# Minibinder design review: the HTH LytTR-type domain-containing protein from Emticicia

Target sequence: MMNTVKILHKKRVFADEIVMLKGNVNYTELHFKNGKKIILAKTLKILYSTFSEHGFFRINRSNAVNIRYLSKTLENYAVVKLVNNVELNVSRRRRKHLKEFIYETTNI

Starting binder sequence: MEEKLKKLLLEYAESEEKDEEGFLKALKKFMKENVKTKKTFYRAIEVMAEMAKKYPELSELLAFESPYGEEEEEEEEEQ

This is the structural model for those sequences.
């Protein structure tokens, strides 16, 4: 299983070290499990297209989360809590898809 | 700070002979000398991201490790 993702032409990162992607219109932050943040001048849409194969799910316009680091869901999938205690809102139309994605990925 | 940053980005983007290494060194120096706070850091990021929309070759060069790892929006002590 290849665990690296190409984020720039000459740079790859390990997807399993990244907890979430946070987009801000024209740039995206990669939030690592050790607290490190890398910022790229690329949109979340572009980066999510590469990360989606590695267990990432886009929960709203601004965030994609690595399901591996999901601690729990709240309010019938309206909120997700990650292992770093960050809580994020899930867009209404994505809640059912998130539920299905979690069941397909974890079996737990 | 924004105008100086835009000039630096344009000098690279509009140059006929792309000196990628020289640009990255100049950009790193610019950031170290001109960007001292969390607010200024993220403003510089916004400028670069907007320019990268206009000049896609910039987007492949612009990656920054944030020196502000905890809470970006509530870091007010450094002005």
């Amino acid at each position: 299983m290849m665990n690296t993702v190409k984020i720039l032409h000459k740079k790859r990162v390990f997807a399993d070290e990244i907890v979430m992607l946070k987009g801000n219109v024209n740039y995206t932050e990669l939030h690592f499990k050790n607290g490190k943040k890398i910022i790229l001048a690329k949109t979340l849409k572009i980066l999510y297209s590469t990360f989606s194969e590695h267990g990432f799910f886009r929960i709203n316009r601004s965030n994609a989360v690595n399901i591996r680091y999901l601690s729990k869901t709240l309010e019938n999938y309206a909120v997700v809590k990650l292992v770093n205690n960050v809580e994020l809102n899930v867009s209404r139309r994505r809640r059912k898809h998130l539920k299905e994605f979690i069941y397909e990925t974890t079996n737990i | 700070m924004e105008e100086k940053l835009k000039k630096l980005l344009l000098e690279y983007a509009e140059s006929e002979e792309k000196d990628e290494e020289g640009f990255l060194k100049a950009l790193k120096k610019f950031m170290k000398e001109n960007v001292k706070t969390k607010k200024t850091f993220y403003r510089a990021i916004e400028v670069m991201a907007e320019m990268a929309k206009k000049y896609p070759e910039l987007s492949e060069l612009l990656a920054f490790e944030s020196p502000y790892g905890e809470e970006e929006e509530e870091e007010e002590e450094e002005q």

All structures and binding effects described here are computed, not measured.

## 1. F64→I

Provided F64→I is present, the binder's hold on the target is predicted to tighten relative to the starting design. Binder position 64 lies in a strand, and its backbone hydrogen-bonds to the backbone of target I39 with either side chain, so the contacts do not explain the gain. One possibility is that isoleucine, which branches at its β-carbon, favors the extended shape needed for strand pairing. This mutant becomes the working design.

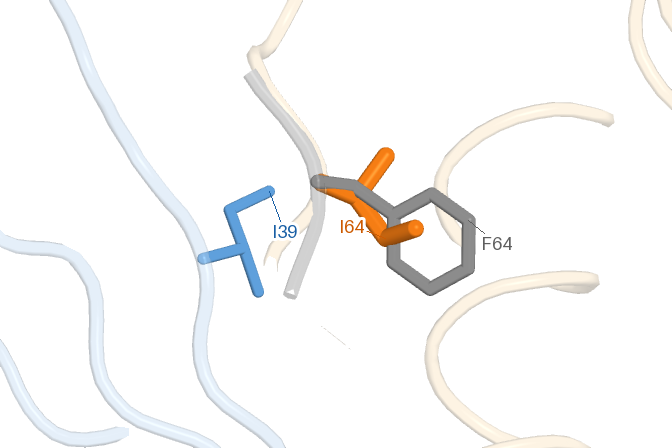
Binder edit F64→I beside target I39, with the old side chain in gray, the new one in orange and the target residue in blue. Only one of the repeated predictions is pictured each time, with dashes for its possible hydrogen bonds; the text goes by what most predictions agree on, which may be fewer bonds.

## 2. E60→F

Modeling suggests that, upon E60→F, the binder loses much of its affinity. In the binder's fourth helix, E60 hydrogen-bonds to the backbone of target H9 and forms a salt bridge with target K42. Phenylalanine can do neither and simply rests against H9. That packing, even with new packing between binder S66 and target K37, apparently cannot replace a well-placed carboxylate. E60 stays.

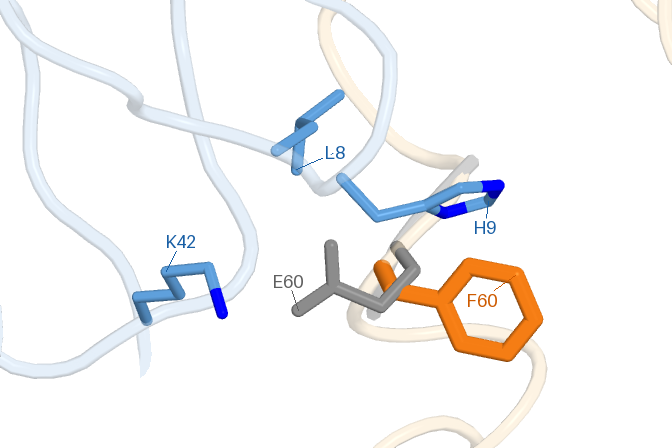
Binder edit E60→F with target L8, H9 and K42.

## 3. L62→R

With L62→R introduced, predicted affinity falls sharply. Binder L62 sits in the loop leading into the strand and packs against target A41. The mutant cannot be placed reliably on the target, so the arginine's contacts are unknown. A long, charged side chain probably suits this small nonpolar surface poorly, and the working design keeps leucine.

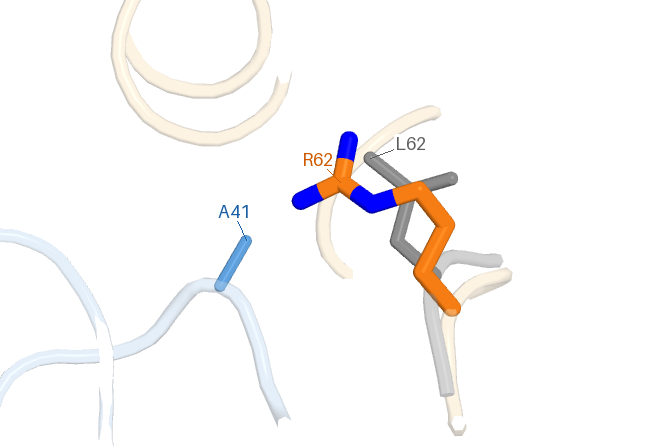
Binder edit L62→R near target A41.

## 4. E46→I

In comparison to the working design, the binder carrying E46→I shows essentially no change in predicted affinity. From the binder's third helix, E46 only grazes target N24 and Y27, and isoleucine grazes Y27 alone. Binder K53 also loses its packing against target N26, at no evident cost. Position 46 looks peripheral, and the edit is set aside.

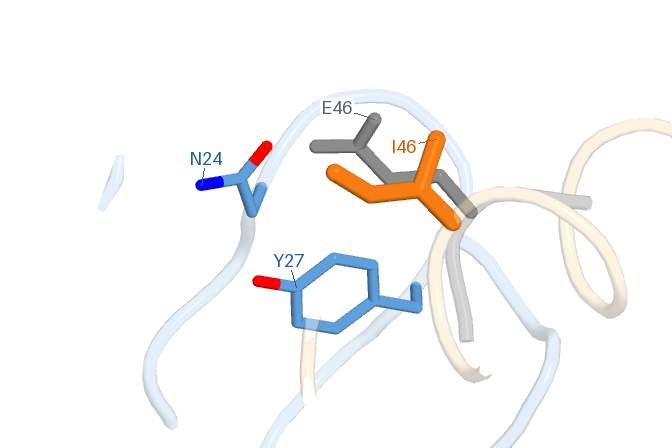
Binder edit E46→I with target N24 and Y27.

## 5. I64→L

If I64→L is introduced, binding is expected to weaken. The backbone hydrogen bond from this binder strand position to target I39 survives, so the contacts again offer no explanation. Leucine matches isoleucine in size but, like the original phenylalanine, lacks a β-branch. That both fare worse suggests that shape or strand preference matters more here than hydrophobicity alone. I64 stays.

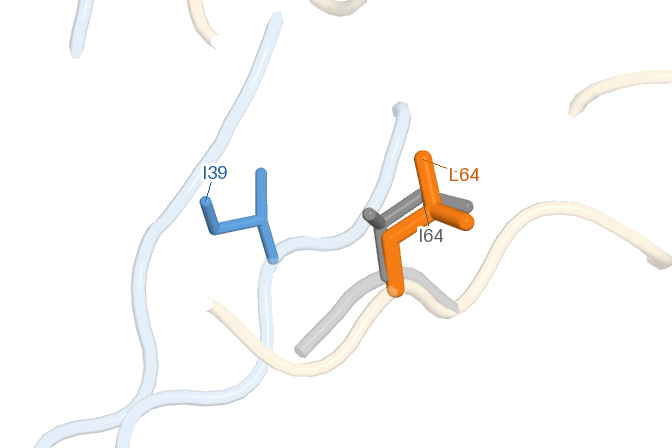
Binder edit I64→L beside target I39.

## 6. S66→V

Provided S66→V is present, the binder is predicted to grip the target more tightly. Binder S66, in the loop just past the strand, makes a backbone hydrogen bond with the backbone of target K37. Valine keeps it and adds packing against target K37 and I39, while binder K53 eases away from target N26.

The likely benefit is a compact nonpolar side chain lying against the target strand, where isoleucine and the hydrocarbon stem of lysine both offer a greasy surface. The working design now carries F64→I and S66→V.

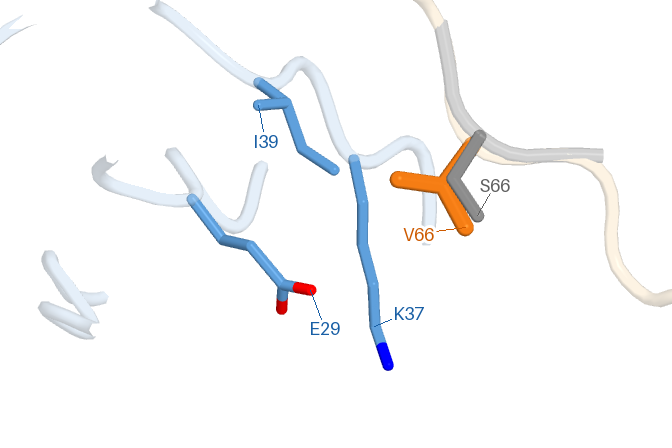
Binder edit S66→V with target E29, K37 and I39.

## 7. V66→L

Modeling suggests a large loss of affinity upon V66→L. Leucine retains the backbone hydrogen bond to target K37 and the packing against K37 and I39. The losses appear elsewhere: binder Y42 gives up its hydrogen bond to target E29 and its packing against I39, and binder E65 no longer lies against target K36. The longer side chain seems to fit only by displacing its neighbors, so a residue's own contacts can be a poor guide to its effect. V66 stays.

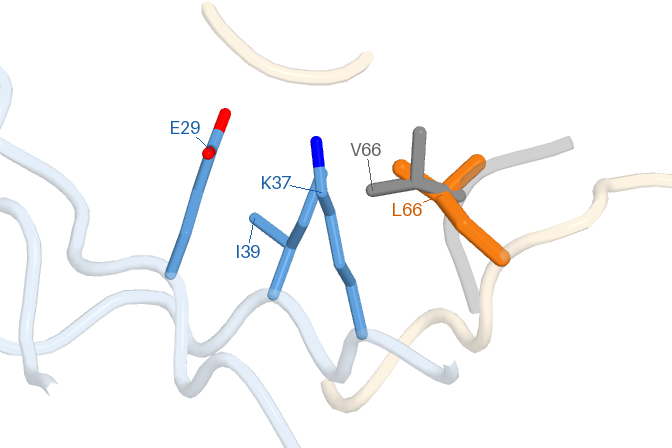
Binder edit V66→L with target E29, K37 and I39.

## 8. V47→I

With V47→I introduced, computed affinity holds steady. Position 47 belongs to the binder's third helix, but neither side chain makes lasting contact with the target. Binder K53 regains its packing against target N26 without evident benefit, another sign that this contact counts for little. The edit is not kept.

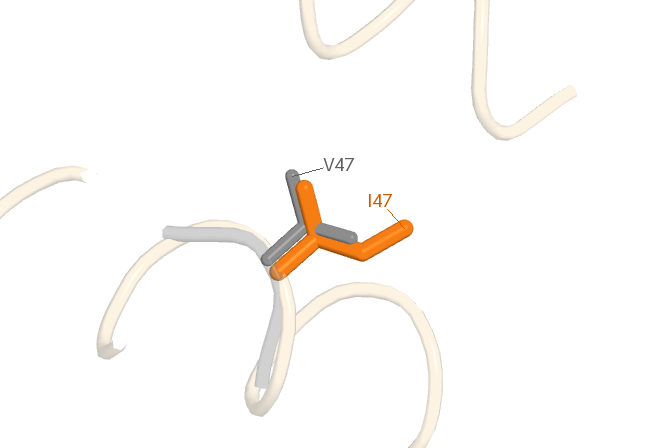
Binder edit V47→I, with no target residue close enough to draw.

## 9. Y42→A, A49→R, S59→Y and E65→D

In comparison to the working design, the binder carrying Y42→A, A49→R, S59→Y and E65→D shows a severe loss of predicted affinity. Before the edits, binder Y42 hydrogen-bonds to target E29 and packs against I39, while binder A49, also in the third helix, nestles against target N26 and Y27. Binder S59 in the fourth helix brushes target L8, A41 and K42, and binder E65 in the strand lies against target K36.

No dependable bound structure emerges for the mutant. Removing the tyrosine ring, crowding the sites of small residues and shortening the glutamate could each hurt, but their effects cannot be separated. None of the edits is kept.

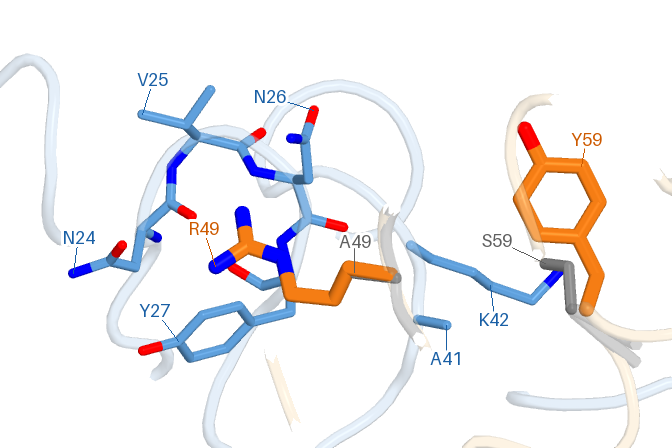
Binder edits A49→R and S59→Y, with the mutant laid onto the earlier design's pose, near target N26, Y27, A41 and K42.

## 10. E71→D

If E71→D is introduced, binding is expected to stay about the same. Position 71 lies in the binder's acidic tail, where neither glutamate nor the shorter aspartate settles against the target. Binder Y42 loses its packing against target I39 in this model, with no apparent penalty. The working design is unchanged.

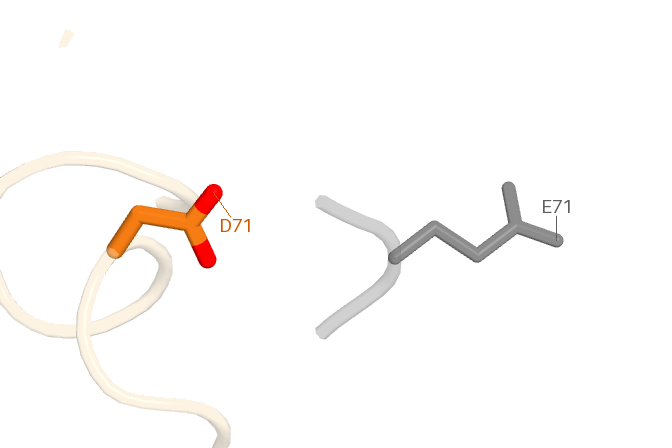
Binder edit E71→D, with the old binder laid onto the new pose and no target residue near enough to draw.

## 11. E78→N

Provided E78→N is the only edit, the binder's predicted hold on the target remains much as it is. The edit removes a negative charge near the tip of the tail, which has no stable target contact before or after. Packing between binder K53 and target N26 reappears, again without a gain. E78 stays.

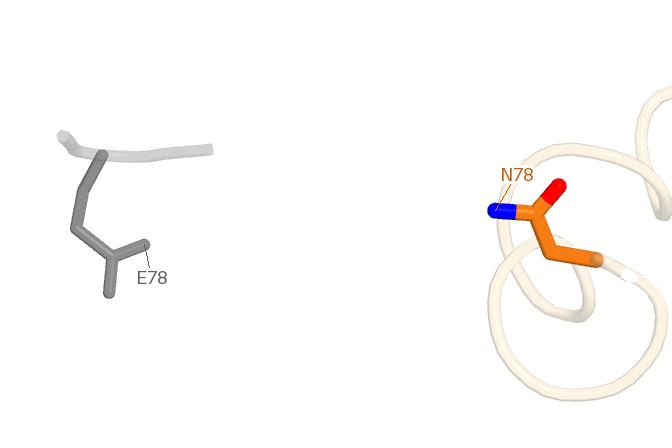
Binder edit E78→N, with the old binder laid onto the new pose and no target residue in drawing range.

## 12. K6→R

Modeling suggests that, upon K6→R, the binder retains its affinity. The edit preserves a positive charge in the binder's first helix, and neither residue engages the target, so arginine's extra hydrogen-bonding capacity presumably finds no use at the interface. The edit is not carried forward.

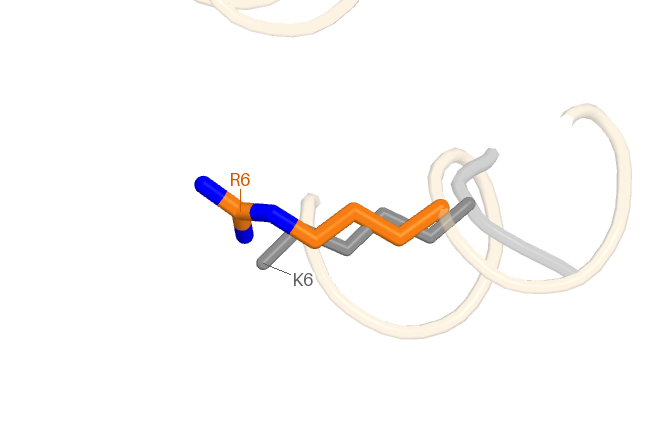
Binder edit K6→R, with no target residue close enough to show.

## 13. E2→D

With E2→D introduced, predicted affinity stays level. This shortens an acidic side chain at the start of the binder's first helix. The charge is conserved and neither version has a persistent target contact, which fits the neutral result. The working design stays as it is.

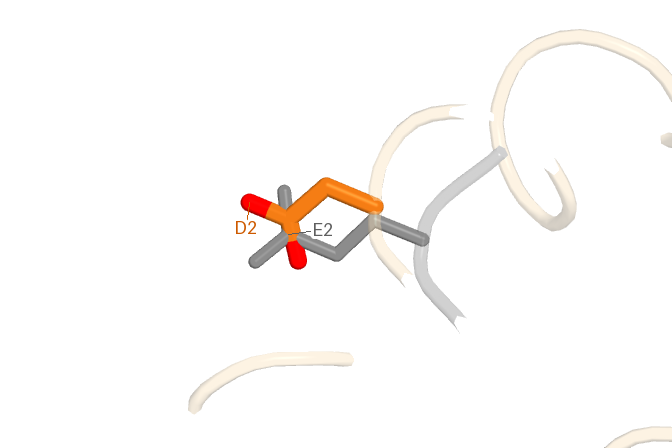
Binder edit E2→D, with no target residue near enough to appear.

## 14. E20→D

In comparison to the working design, the binder carrying E20→D shows about the same computed affinity. From the binder's second helix, E20 forms a salt bridge with K10 in a target loop. Aspartate, one methylene shorter, loses that contact. The bridge therefore seems to contribute little, as is common for ion pairs that compete with water. The edit is not adopted.

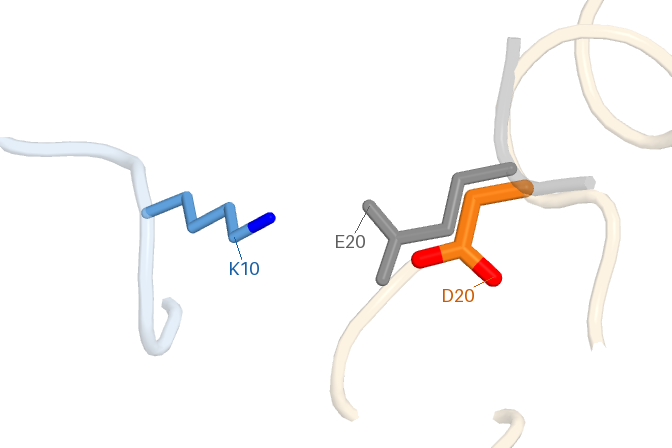
Binder edit E20→D near target K10.

## 15. E2→D, T40→I, E46→I and M51→I

If E2→D, T40→I, E46→I and M51→I are introduced together, binding is predicted to improve. Binder position 2 in the first helix and positions 40 and 51 in the third have no lasting target contact before or after. Binder E46 packs against target Y27 in the working design, whereas isoleucine only skims it. The contacts thus do not account for the gain.

E2→D is neutral alone, as is E46→I in an earlier working design, while T40→I and M51→I have no separate test. The new isoleucines may stabilize or adjust the helix that presents binder F41, Y42, I45 and A49 to the target, but no single edit can be credited. All four enter the working design.

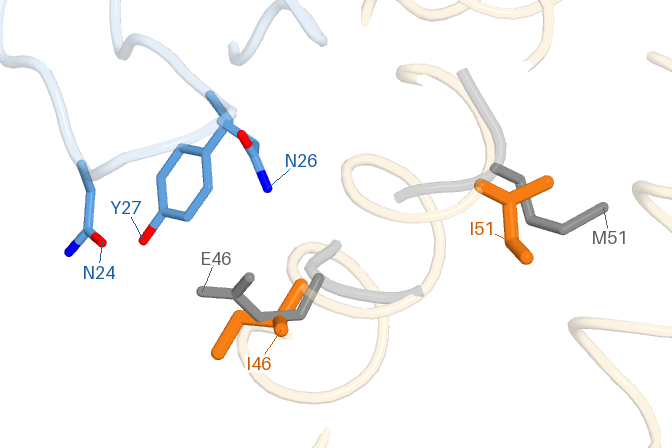
Binder edits E46→I and M51→I with target N24, N26 and Y27.

## 16. L61→A

Provided L61→A is the only edit, the binder is expected to keep its hold on the target. In the binder's fourth helix, L61 makes only glancing contact with target L8, and alanine makes none that lasts. Unlike its binder neighbors E60 and L62, this leucine appears to matter little for binding. With nothing gained, L61 stays.

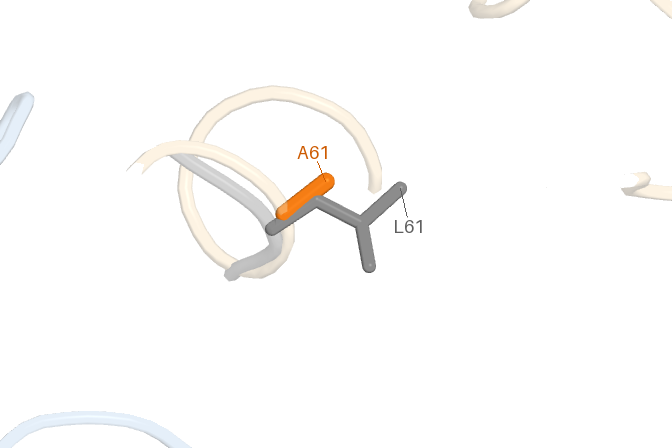
Binder edit L61→A, with no target residue close enough to draw.

## 17. E20→D, Y42→A, E65→M and V66→L

Modeling suggests that, upon E20→D, Y42→A, E65→M and V66→L, the binder loses a great deal of affinity. In the working design, binder E20 pairs with target K10, Y42 engages target E29 and I39, E65 lies against target K36, and V66 meets target K37 and I39. The mutant's position on the target is too uncertain to show what replaces these contacts.

On the previous working design, V66→L alone is very damaging and E20→D alone is neutral, so the leucine is a plausible cause. Y42→A and E65→M may add to the damage, but neither is tested separately. All four edits are discarded.

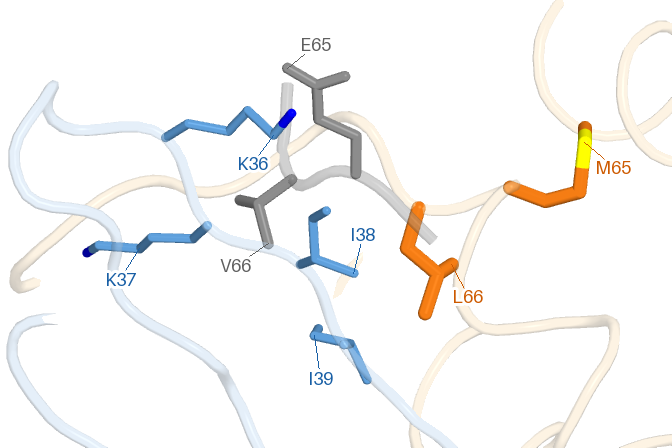
Binder edits V66→L and E65→M, with the mutant laid onto the earlier design's pose, beside target K36, K37, I38 and I39.

## 18. A49→V, K53→A, S59→D and E65→T

With A49→V, K53→A, S59→D and E65→T introduced, predicted affinity drops steeply. In the binder's third helix, V49 packs against target N26 and Y27 as alanine does, and A53 gives up the lysine's faint contact with N26. Binder position 59 trades a hydrogen bond to the backbone of target A41 for a salt bridge with target K42. In the binder strand, T65 loses the packing against target K36 and only brushes K37 and I38. Binder E60 also stops packing against target H9.

D59 may compete with the adjacent E60 for target K42, and valine may crowd a snug site, though no edit is isolated. The new salt bridge does not rescue the combination, and none of the edits is kept.

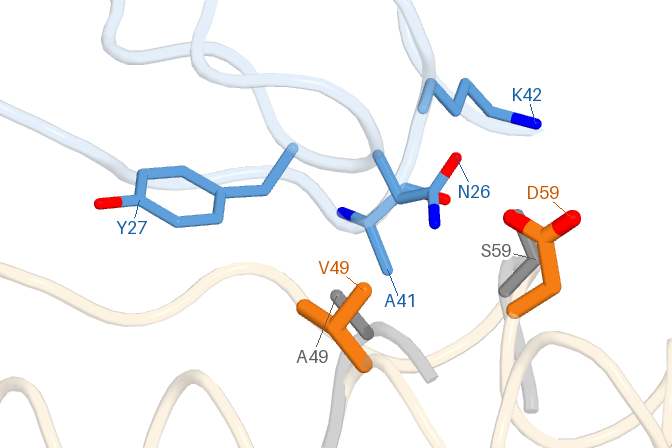
Binder edits A49→V and S59→D with target N26, Y27, A41 and K42.

## 19. A52→K

In comparison to the working design, the binder carrying A52→K shows a large loss of predicted affinity. Binder A52, in the third helix, lies just within reach of target A41, and the mutant yields no trustworthy bound arrangement. Lysine may be too long for the space, or its charge may be unwelcome near target K42. A residue that makes little contact can evidently still be hard to replace. A52 stays.

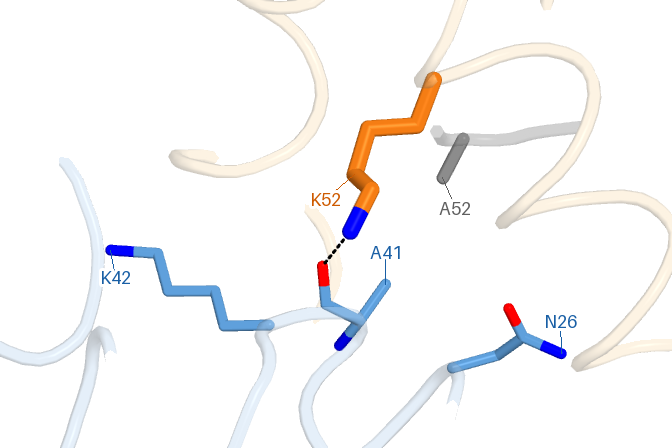
Binder edit A52→K with target N26, A41 and K42.

## The resulting design

The best design overall is mutant 15, which differs from the start by E2→D, T40→I, E46→I, M51→I, F64→I and S66→V. It is predicted to bind far better than the starting design, and its interface is modeled with confidence.

Final binder sequence: MDEKLKKLLLEYAESEEKDEEGFLKALKKFMKENVKTKKIFYRAIIVMAEIAKKYPELSELLAIEVPYGEEEEEEEEEQ

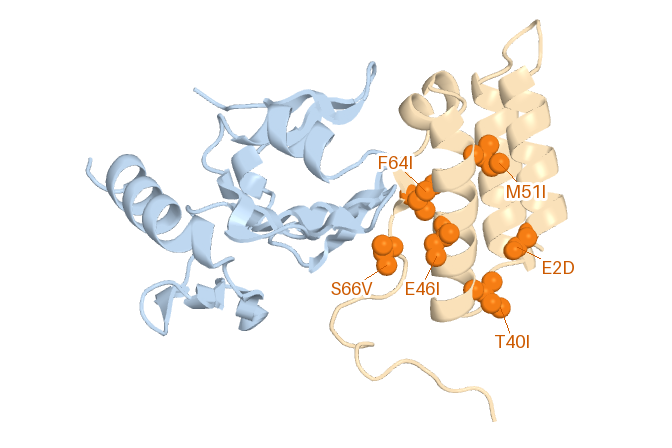
The whole final complex, with the target in pale blue, the binder in pale orange and the side chains that differ from the start as orange spheres.

## What this target wants from a binder

The predictions favor a binder that pairs its backbone with the target strand at K37 and I39, using β-branched nonpolar residues: isoleucine at binder position 64 and valine at 66. Between them, binder E65 lies against target K36. From the third helix, binder F41, Y42, I45 and A49 cover target I39, Y27 and N26, with Y42 also hydrogen-bonding to target E29. The case for E65 and these helix residues is less direct, since none is edited alone.

At the target's loops, the predictions favor glutamate at binder position 60 for target H9 and K42, and nonpolar leucine at 62 for target A41. Small residues complete this patch, with alanine at binder position 52 and serine at 59, which hydrogen-bonds to the backbone of target A41.

The models disfavor an aromatic ring in place of binder E60, long positive side chains at 52 or 62, and leucine at 64 or 66. Enlarging binder positions 49 and 59 also calls for caution, although that evidence comes only from combined edits. The single edits tried at binder positions 2, 6, 20, 46, 47, 61, 71 and 78 leave predicted affinity about the same, while the combination that adds isoleucines at 40, 46 and 51, along with D2, is favored for reasons the contacts do not reveal.